# A minibinder for an inhibitor I9 domain-containing protein

The target is an inhibitor I9 domain-containing protein from Agaricomycetes.

Target sequence: MSTGKFIVVFKDNVSKADIDQYVSELNTSGGEVTNSYYSEGGILNGFAAKIPESFLTSRLQGNEVVDYIEPDGVVTTQ

Starting binder: DHYSEGMSTSDLAEFMINNTKIIKQAKRDGDPRAVQRMLDINKDMLDSAPGSRIFRKMYDLALSIANAQ

Co-folded model of the target and the binder:
Amino acid sequence: MSTGKFIVVFKDNVSKADIDQYVSELNTSGGEVTNSYYSEGGILNGFAAKIPESFLTSRLQGNEVVDYIEPDGVVTTQ
Amino acid sequence: DHYSEGMSTSDLAEFMINNTKIIKQAKRDGDPRAVQRMLDINKDMLDSAPGSRIFRKMYDLALSIANAQ
Repeated sequence: MSTGKFIVVFKDNVSKADIDQYVSELNTSGGEVTNSYYSEGGILNGFAAKIPESFLTSRLQGNEVVDYIEPDGVVTTQ
Repeated sequence: DHYSEGMSTSDLAEFMINNTKIIKQAKRDGDPRAVQRMLDINKDMLDSAPGSRIFRKMYDLALSIANAQ
């Protein structure tokens, strides 16, 4: 089972406690949060993480509380 | 001057969030030049990855905060 790096953005009405639960489940599945944004003054309601494919497909993709998911890549000035 | 070069999208998003916090403080301090400097930096980051929904969202939010009364 492979993992990838993604940024998960939740809808604005999703609580910190709900996102904390998703982070707990992610960690249990073998994932790892790399950047946490959702606890910082309501600016971005989400996190960046290494996410197992099974967790991504079963818990995040198609989930009504998730606004969107974006691959975490390297930005260049090409 | 190439502070975005070789950085991940997630690291740059965090940087843009921090710049937005500086905009909030600069508005409270009545410092429109600092507001404009931070907006310009966030715009440059958006321009480096113009297809990013996250960078667009962060720039739009920073602009909204800078213009709020």

All structures and changes in binding described here come from computation, not from measurement.

## The helical face and its flanking loops

Round 1 pairs the binder mutations E14T and M58W. With both in place, the binder is predicted to underperform the parent, meaning the best design so far, here the starting sequence. In helix 1, T14 keeps the glutamate's hydrogen bond to target N35, and in helix 3, W58 lies against target I43 and L44 as methionine does. However, binder S10 loses its hydrogen bond to target N35, and binder I17 loses touch with target I43. The bulky indole may disturb the fit, but neither mutation is tested alone, and both are dropped.

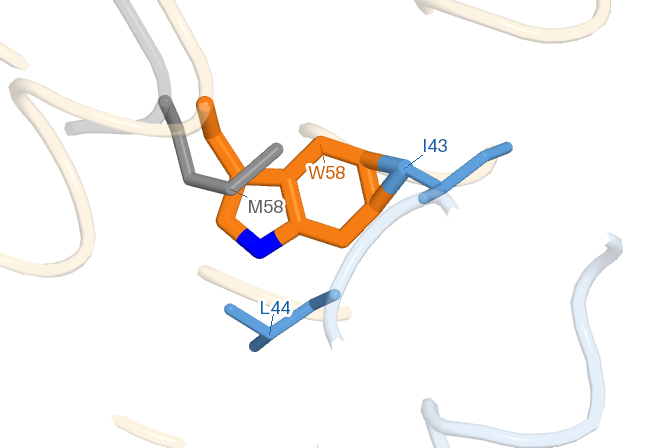
M58W beside target I43 and L44, with the old side chain in gray, the new one in orange and target residues in blue. Throughout, dashed lines are the polar contacts of just the one model drawn; the description keeps to bonds found in a majority of the models.

The S4T variant of round 2 is expected to bind on par with the parent. In the binder's N-terminal loop, serine and threonine alike only graze target V75 and T77, so the added methyl group seems to find little to do. S4 stays.

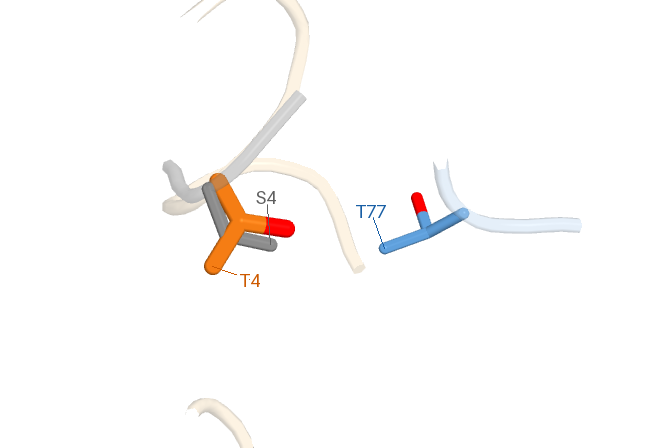
S4T near target T77.

Round 3 combines D11L and S52D, and the predicted consequence is preserved binding. Binder D11, in helix 1, only brushes target N35, and leucine finds no lasting partner. In the loop before helix 3, aspartate replaces the hydrogen bond from S52 to target E70 with a like charge nearby, and the backbone bond from binder R53 to E70 also goes. These changes look unfavorable, so the contacts do not explain the even result. The parent is unchanged.

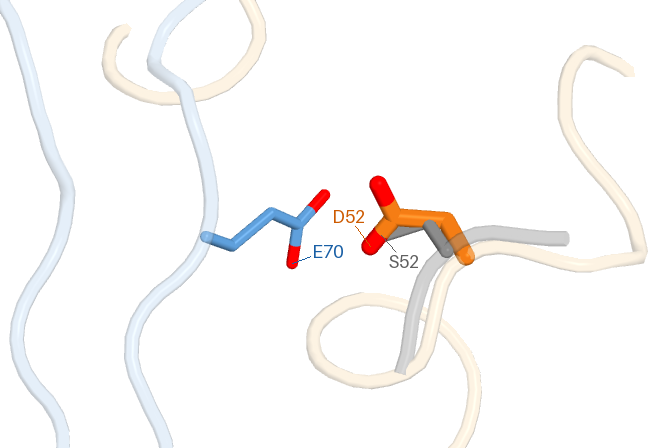
S52D next to target E70.

From what the model says, R53K in round 4 likely has no effect on binding. At the start of helix 3, lysine rests on target Y68 and keeps the backbone hydrogen bond to target E70, just as arginine does, while binder K21 gains contact with target E40. Either long, basic side chain seems to serve, and R53 is retained.

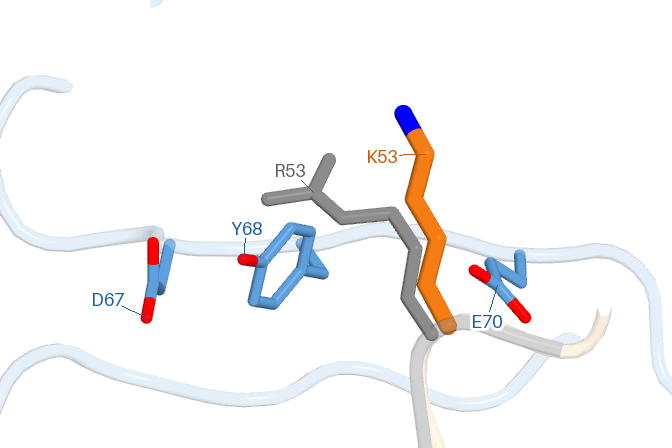
R53K with target D67, Y68 and E70.

## The start of helix 1

With M7S and S10Q in place in round 5, the binder is predicted to fall behind the parent. Loop residue 7 bonds to target V75 backbone to backbone, and serine preserves that link. Binder S10 sits against target I7 and hydrogen bonds to target N35 and D72, with backbone bonds to Y37 and D72. Glutamine keeps only the backbone bond to D72 and reaches instead to target T34 and A48. Binder R53 gains a backbone bond to target Y68, but I54, K57 and M58 lose contact with target V9, L44 and I43, respectively. The longer residue 10 may shift the binder's seating, though M7S could contribute. Neither is kept.

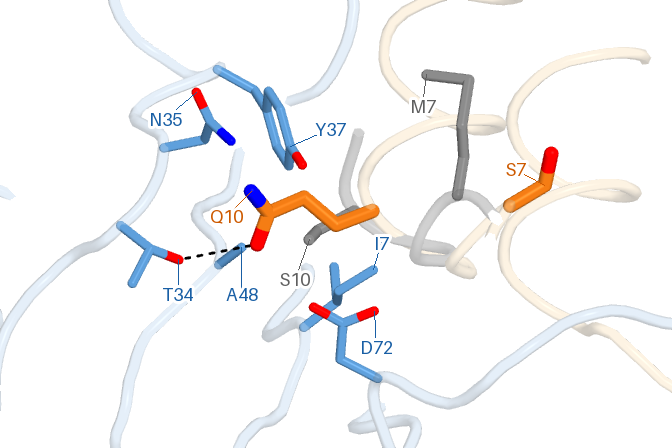
S10Q and M7S with target I7, T34, N35, Y37, A48 and D72.

Round 6 brings T9Y and E14Q, a variant expected to show stronger binding than the parent. Tyrosine gives up threonine's contact with target I7 and its side-chain bond to target G73. It keeps the backbone bonds to D72 and G73, and lies along target G73, V74 and V75. Q14 still bonds to target N35 and adds target E40, plausibly because an amide can donate a hydrogen bond to a carboxylate that would repel glutamate.

Elsewhere, binder A13 meets target Y37, binder K21 shifts its packing from target I43 to E40, and binder K24 bonds to the backbone of target G41. Binder S10 and K57 lose their respective contacts with target N35 and L44. The credit cannot be divided between the mutations, and both pass into the new parent.

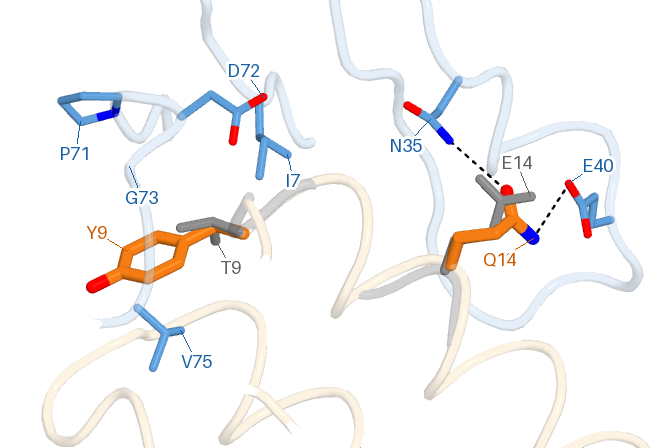
T9Y and E14Q with target I7, N35, E40, D72, G73 and V75.

## Target E70 and the C-terminal stretch

Round 7 joins L12F to S52E, and the computed consequence is weakened binding. In helix 1, phenylalanine touches target V75 as leucine does. E52 loses serine's hydrogen bond and presses its negative charge against target E70. Binder Q14 gains contact with target Y37, while binder I54 loses target V9. Repulsion is a possible cause, but the S52D variant tolerates the same charge, so glutamate's length or the larger residue 12 may matter too. Both mutations are set aside.

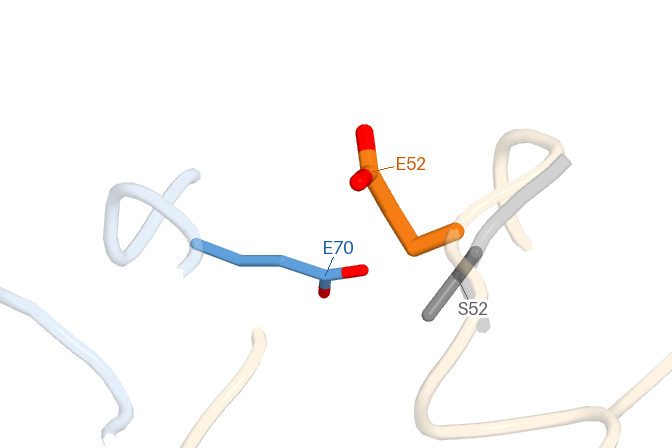
S52E next to target E70.

According to the model, E5D in round 8 likely leaves binding as it is. Binder E5, in the N-terminal loop, hydrogen bonds to target T77. Aspartate does the same and also bonds to that residue's backbone. Polar contacts on a loop often compete with water, which may be why the addition brings no evident gain. E5 stays.

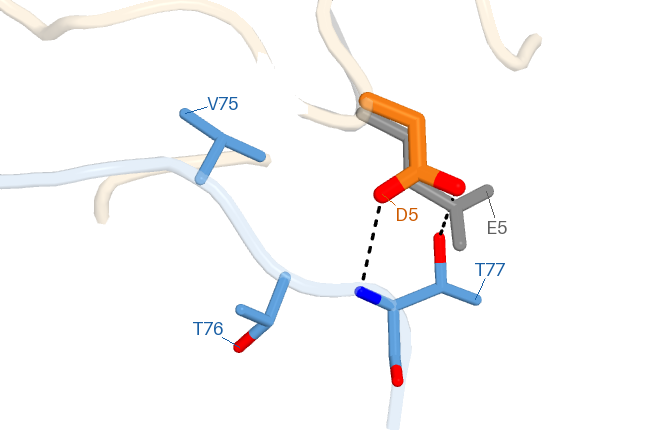
E5D alongside target V75, T76 and T77.

With E5Q in place in round 9, the binder is predicted to match the parent. The neutral amide keeps the hydrogen bond to target T77, suggesting that this position has no need of a negative charge. The parent again keeps E5.

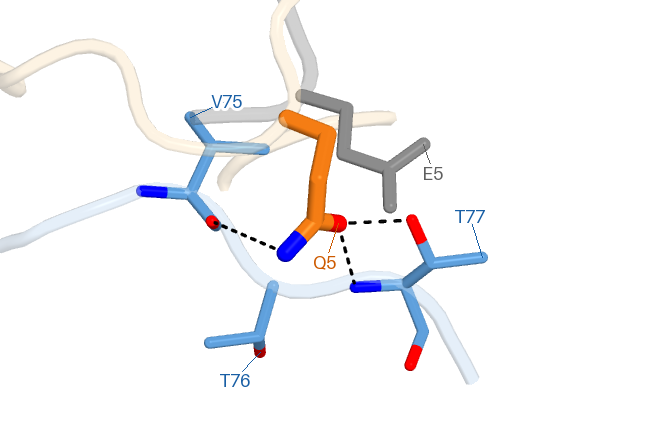
E5Q alongside target V75, T76 and T77.

## Helix 1 and the binder's loops

The S10Y variant of round 10 is expected to bind far more weakly than the parent. The backbone bonds to target Y37 and D72 survive, but serine's side-chain bond to D72 and its contact with target I7 vanish as the ring settles against target A48 and D72. Binder Y9 gains contact with D72, while binder G6 loses its backbone pairing with target V75. The site seems suited to a small hydroxyl-bearing residue, and tyrosine's hydroxyl probably lies too far out to substitute. S10 is kept.

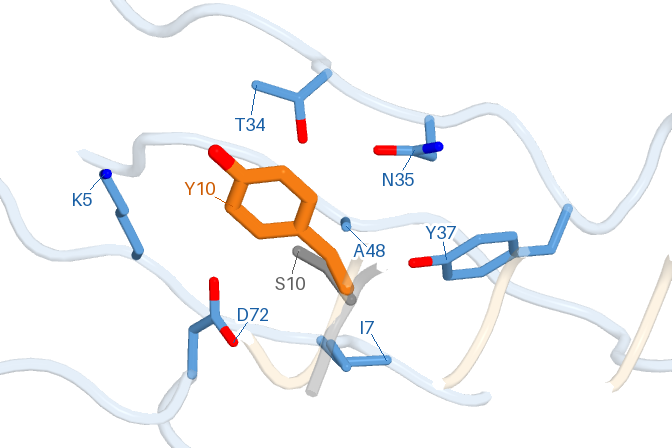
S10Y among target K5, I7, T34, N35, Y37, A48 and D72.

Round 11 introduces S8H, with preserved binding as the modelled consequence. Just ahead of helix 1, serine only skims target D72, G73 and V74, whereas histidine rests on V74. The backbone bond between binder G6 and target V75 is lost, perhaps offsetting the new contact. The mutation is not carried forward.

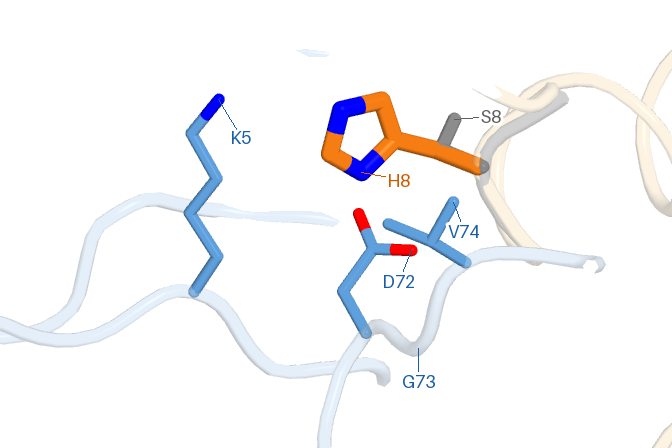
S8H with target K5, D72, G73 and V74.

By the model's account, S52N in round 12 likely makes no difference to binding. Asparagine takes over the hydrogen bond to target E70, although binder R53 loses its backbone bond to that residue and binder Y9 loses touch with target V74. These losses have no evident cost, and S52 remains.

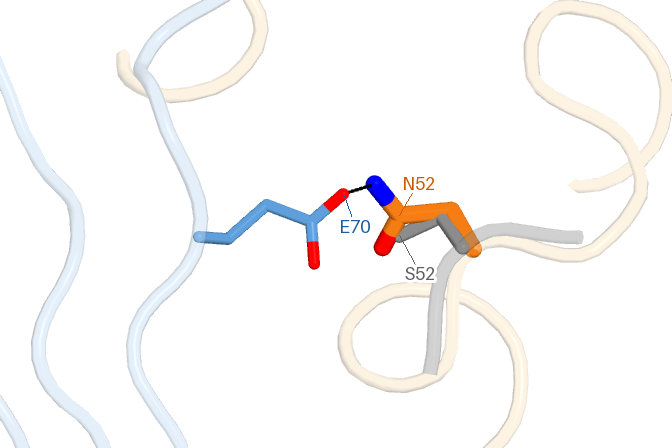
S52N next to target E70.

With K24M in place in round 13, the binder is computed to keep level with the parent. This helix 1 position exchanges a hydrogen bond to the backbone of target G41 for nonpolar contact with target I43. The two interactions may be of similar, modest worth. K24 stays.

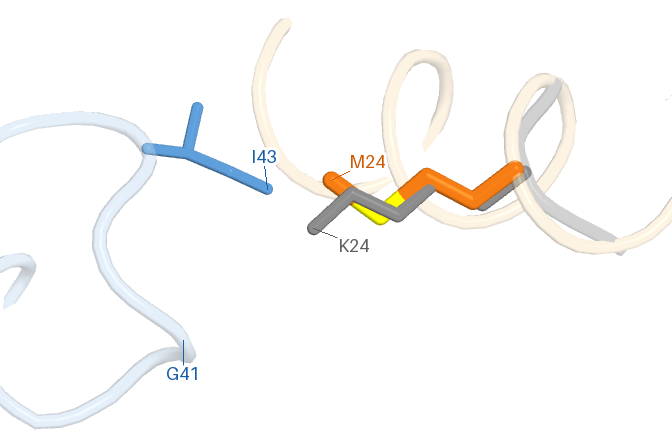
K24M near target G41 and I43.

The S10W variant of round 14 is expected to show weaker binding than the parent. Tryptophan spreads over target K5, I7, T34, A48, A49 and D72, bonds to the backbone of target F6, and keeps serine's backbone bonds. Binder Y9 also gains contact with D72, and binder K57 forms a salt bridge with target D67. Yet, as with tyrosine, the side-chain bond to D72 and the pairing of binder G6 with target V75 disappear. Broader contact apparently fails to repay those losses, and the parent keeps S10.

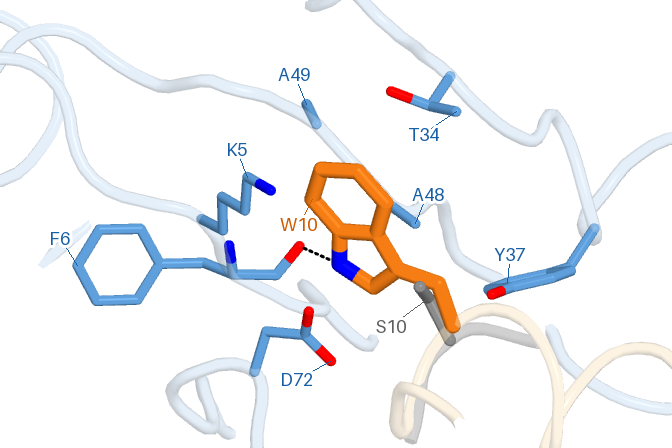
S10W among target K5, F6, T34, Y37, A48, A49 and D72.

## Target V75, the Y68 strand and the G41 loop

Round 15 makes the mutation S4F, and the predicted consequence is strengthened binding. Where serine hardly reaches target V75, phenylalanine lies against it. The ring probably has the size to cover nonpolar surface that both serine and the threonine of round 2 leave open. F4 joins Y9 and Q14 in the parent.

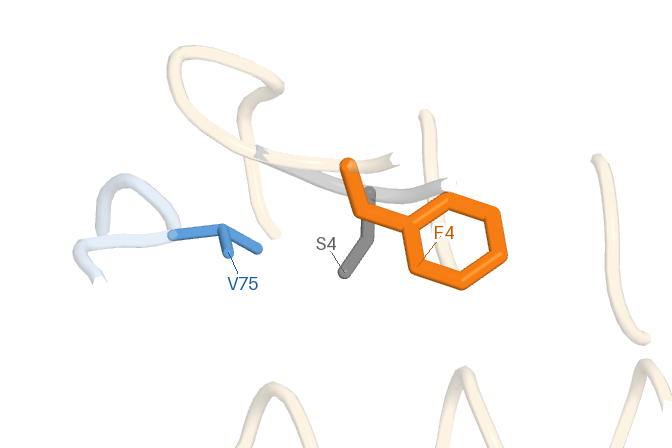
S4F beside target V75.

From what the model says, I54T in round 16 likely enhances binding. In helix 3, isoleucine touches target I7, V9, L44, Y68 and E70. Threonine keeps only Y68 as a packing partner, but hydrogen bonds to Y68 and E70 through both its side chain and its backbone, where isoleucine has just the backbone bond to E70. Binder R53 gains a salt bridge with target D67, and binder K57 trades its salt bridge with target D12 for contact with L44. Satisfying polar groups along this strand seems to outweigh the lost hydrophobic contact. T54 is carried forward.

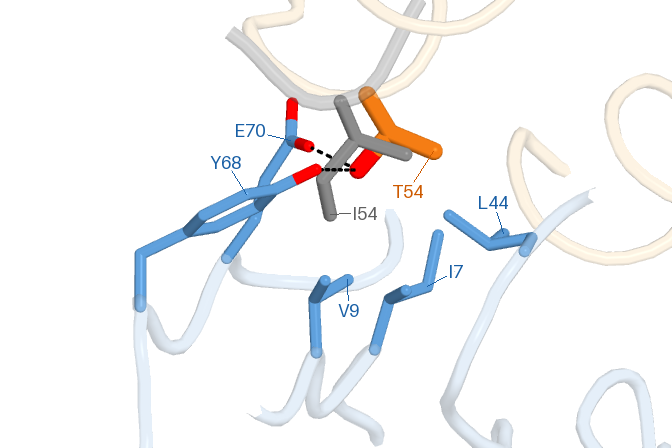
I54T with target I7, V9, L44, Y68 and E70.

With K24R in place in round 17, the binder is predicted to equal the parent. In this parent, lysine makes only glancing contact with target G41 and I43, while arginine bonds to the G41 backbone and leans on I43. As with methionine, closer contact with I43 brings no clear benefit, so K24 is retained.

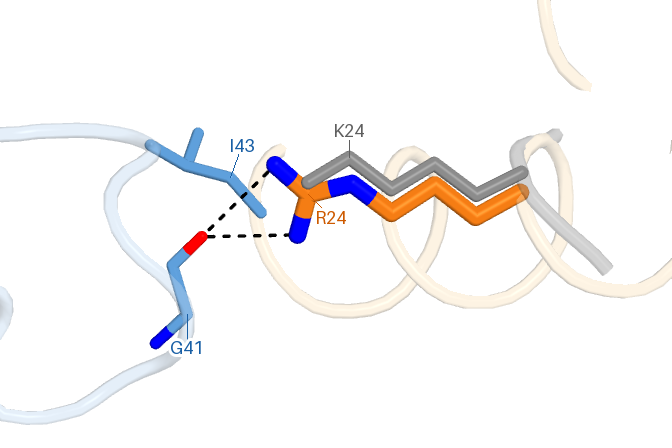
K24R near target G41 and I43.

## The whole interface

The best design carries S4F, T9Y, E14Q and I54T. It is predicted to bind far better than the starting sequence, and its interface is modelled with confidence.

Final binder: DHYFEGMSYSDLAQFMINNTKIIKQAKRDGDPRAVQRMLDINKDMLDSAPGSRTFRKMYDLALSIANAQ

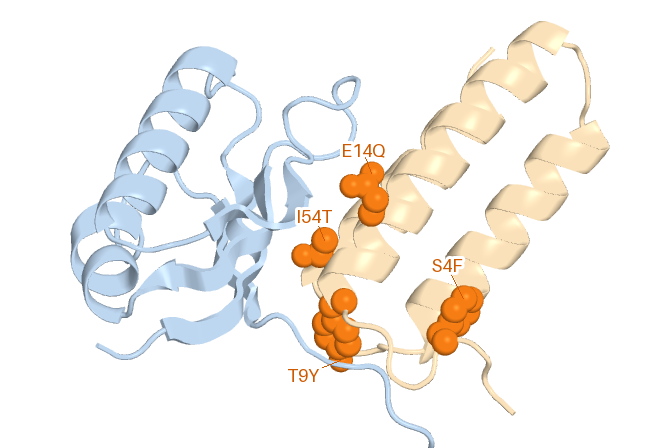
The final complex, with the target in pale blue, the binder in pale orange and the side chains that differ from the start as orange spheres.

The predictions favor a binder that follows the target's D72 to V75 stretch with backbone hydrogen bonds from residues 6, 7, 9 and 10, and covers it with aromatic side chains at 4 and 9. Binder position 10 is best left as a serine bonded to target D72, since the variants bearing glutamine, tyrosine or tryptophan there all fare worse. At binder position 14, an amide that reaches target N35 and E40 is favored, though its benefit is seen only together with Y9.

In helix 3, the predictions prefer a small hydroxyl-bearing residue at 54, facing target Y68 and E70, next to a long basic residue at 53. The binder's aliphatic I17, M58 and L61 cover the patch formed by target I43 and L44. Binder positions 5, 8 and 24 tolerate the substitutions tried, and 52 accepts short polar residues. The main thing to avoid is bulk at position 10. Tryptophan at 58, threonine at 14, phenylalanine at 12 and glutamate at 52 also warrant caution, although each appears only within a pair of mutations predicted to weaken binding.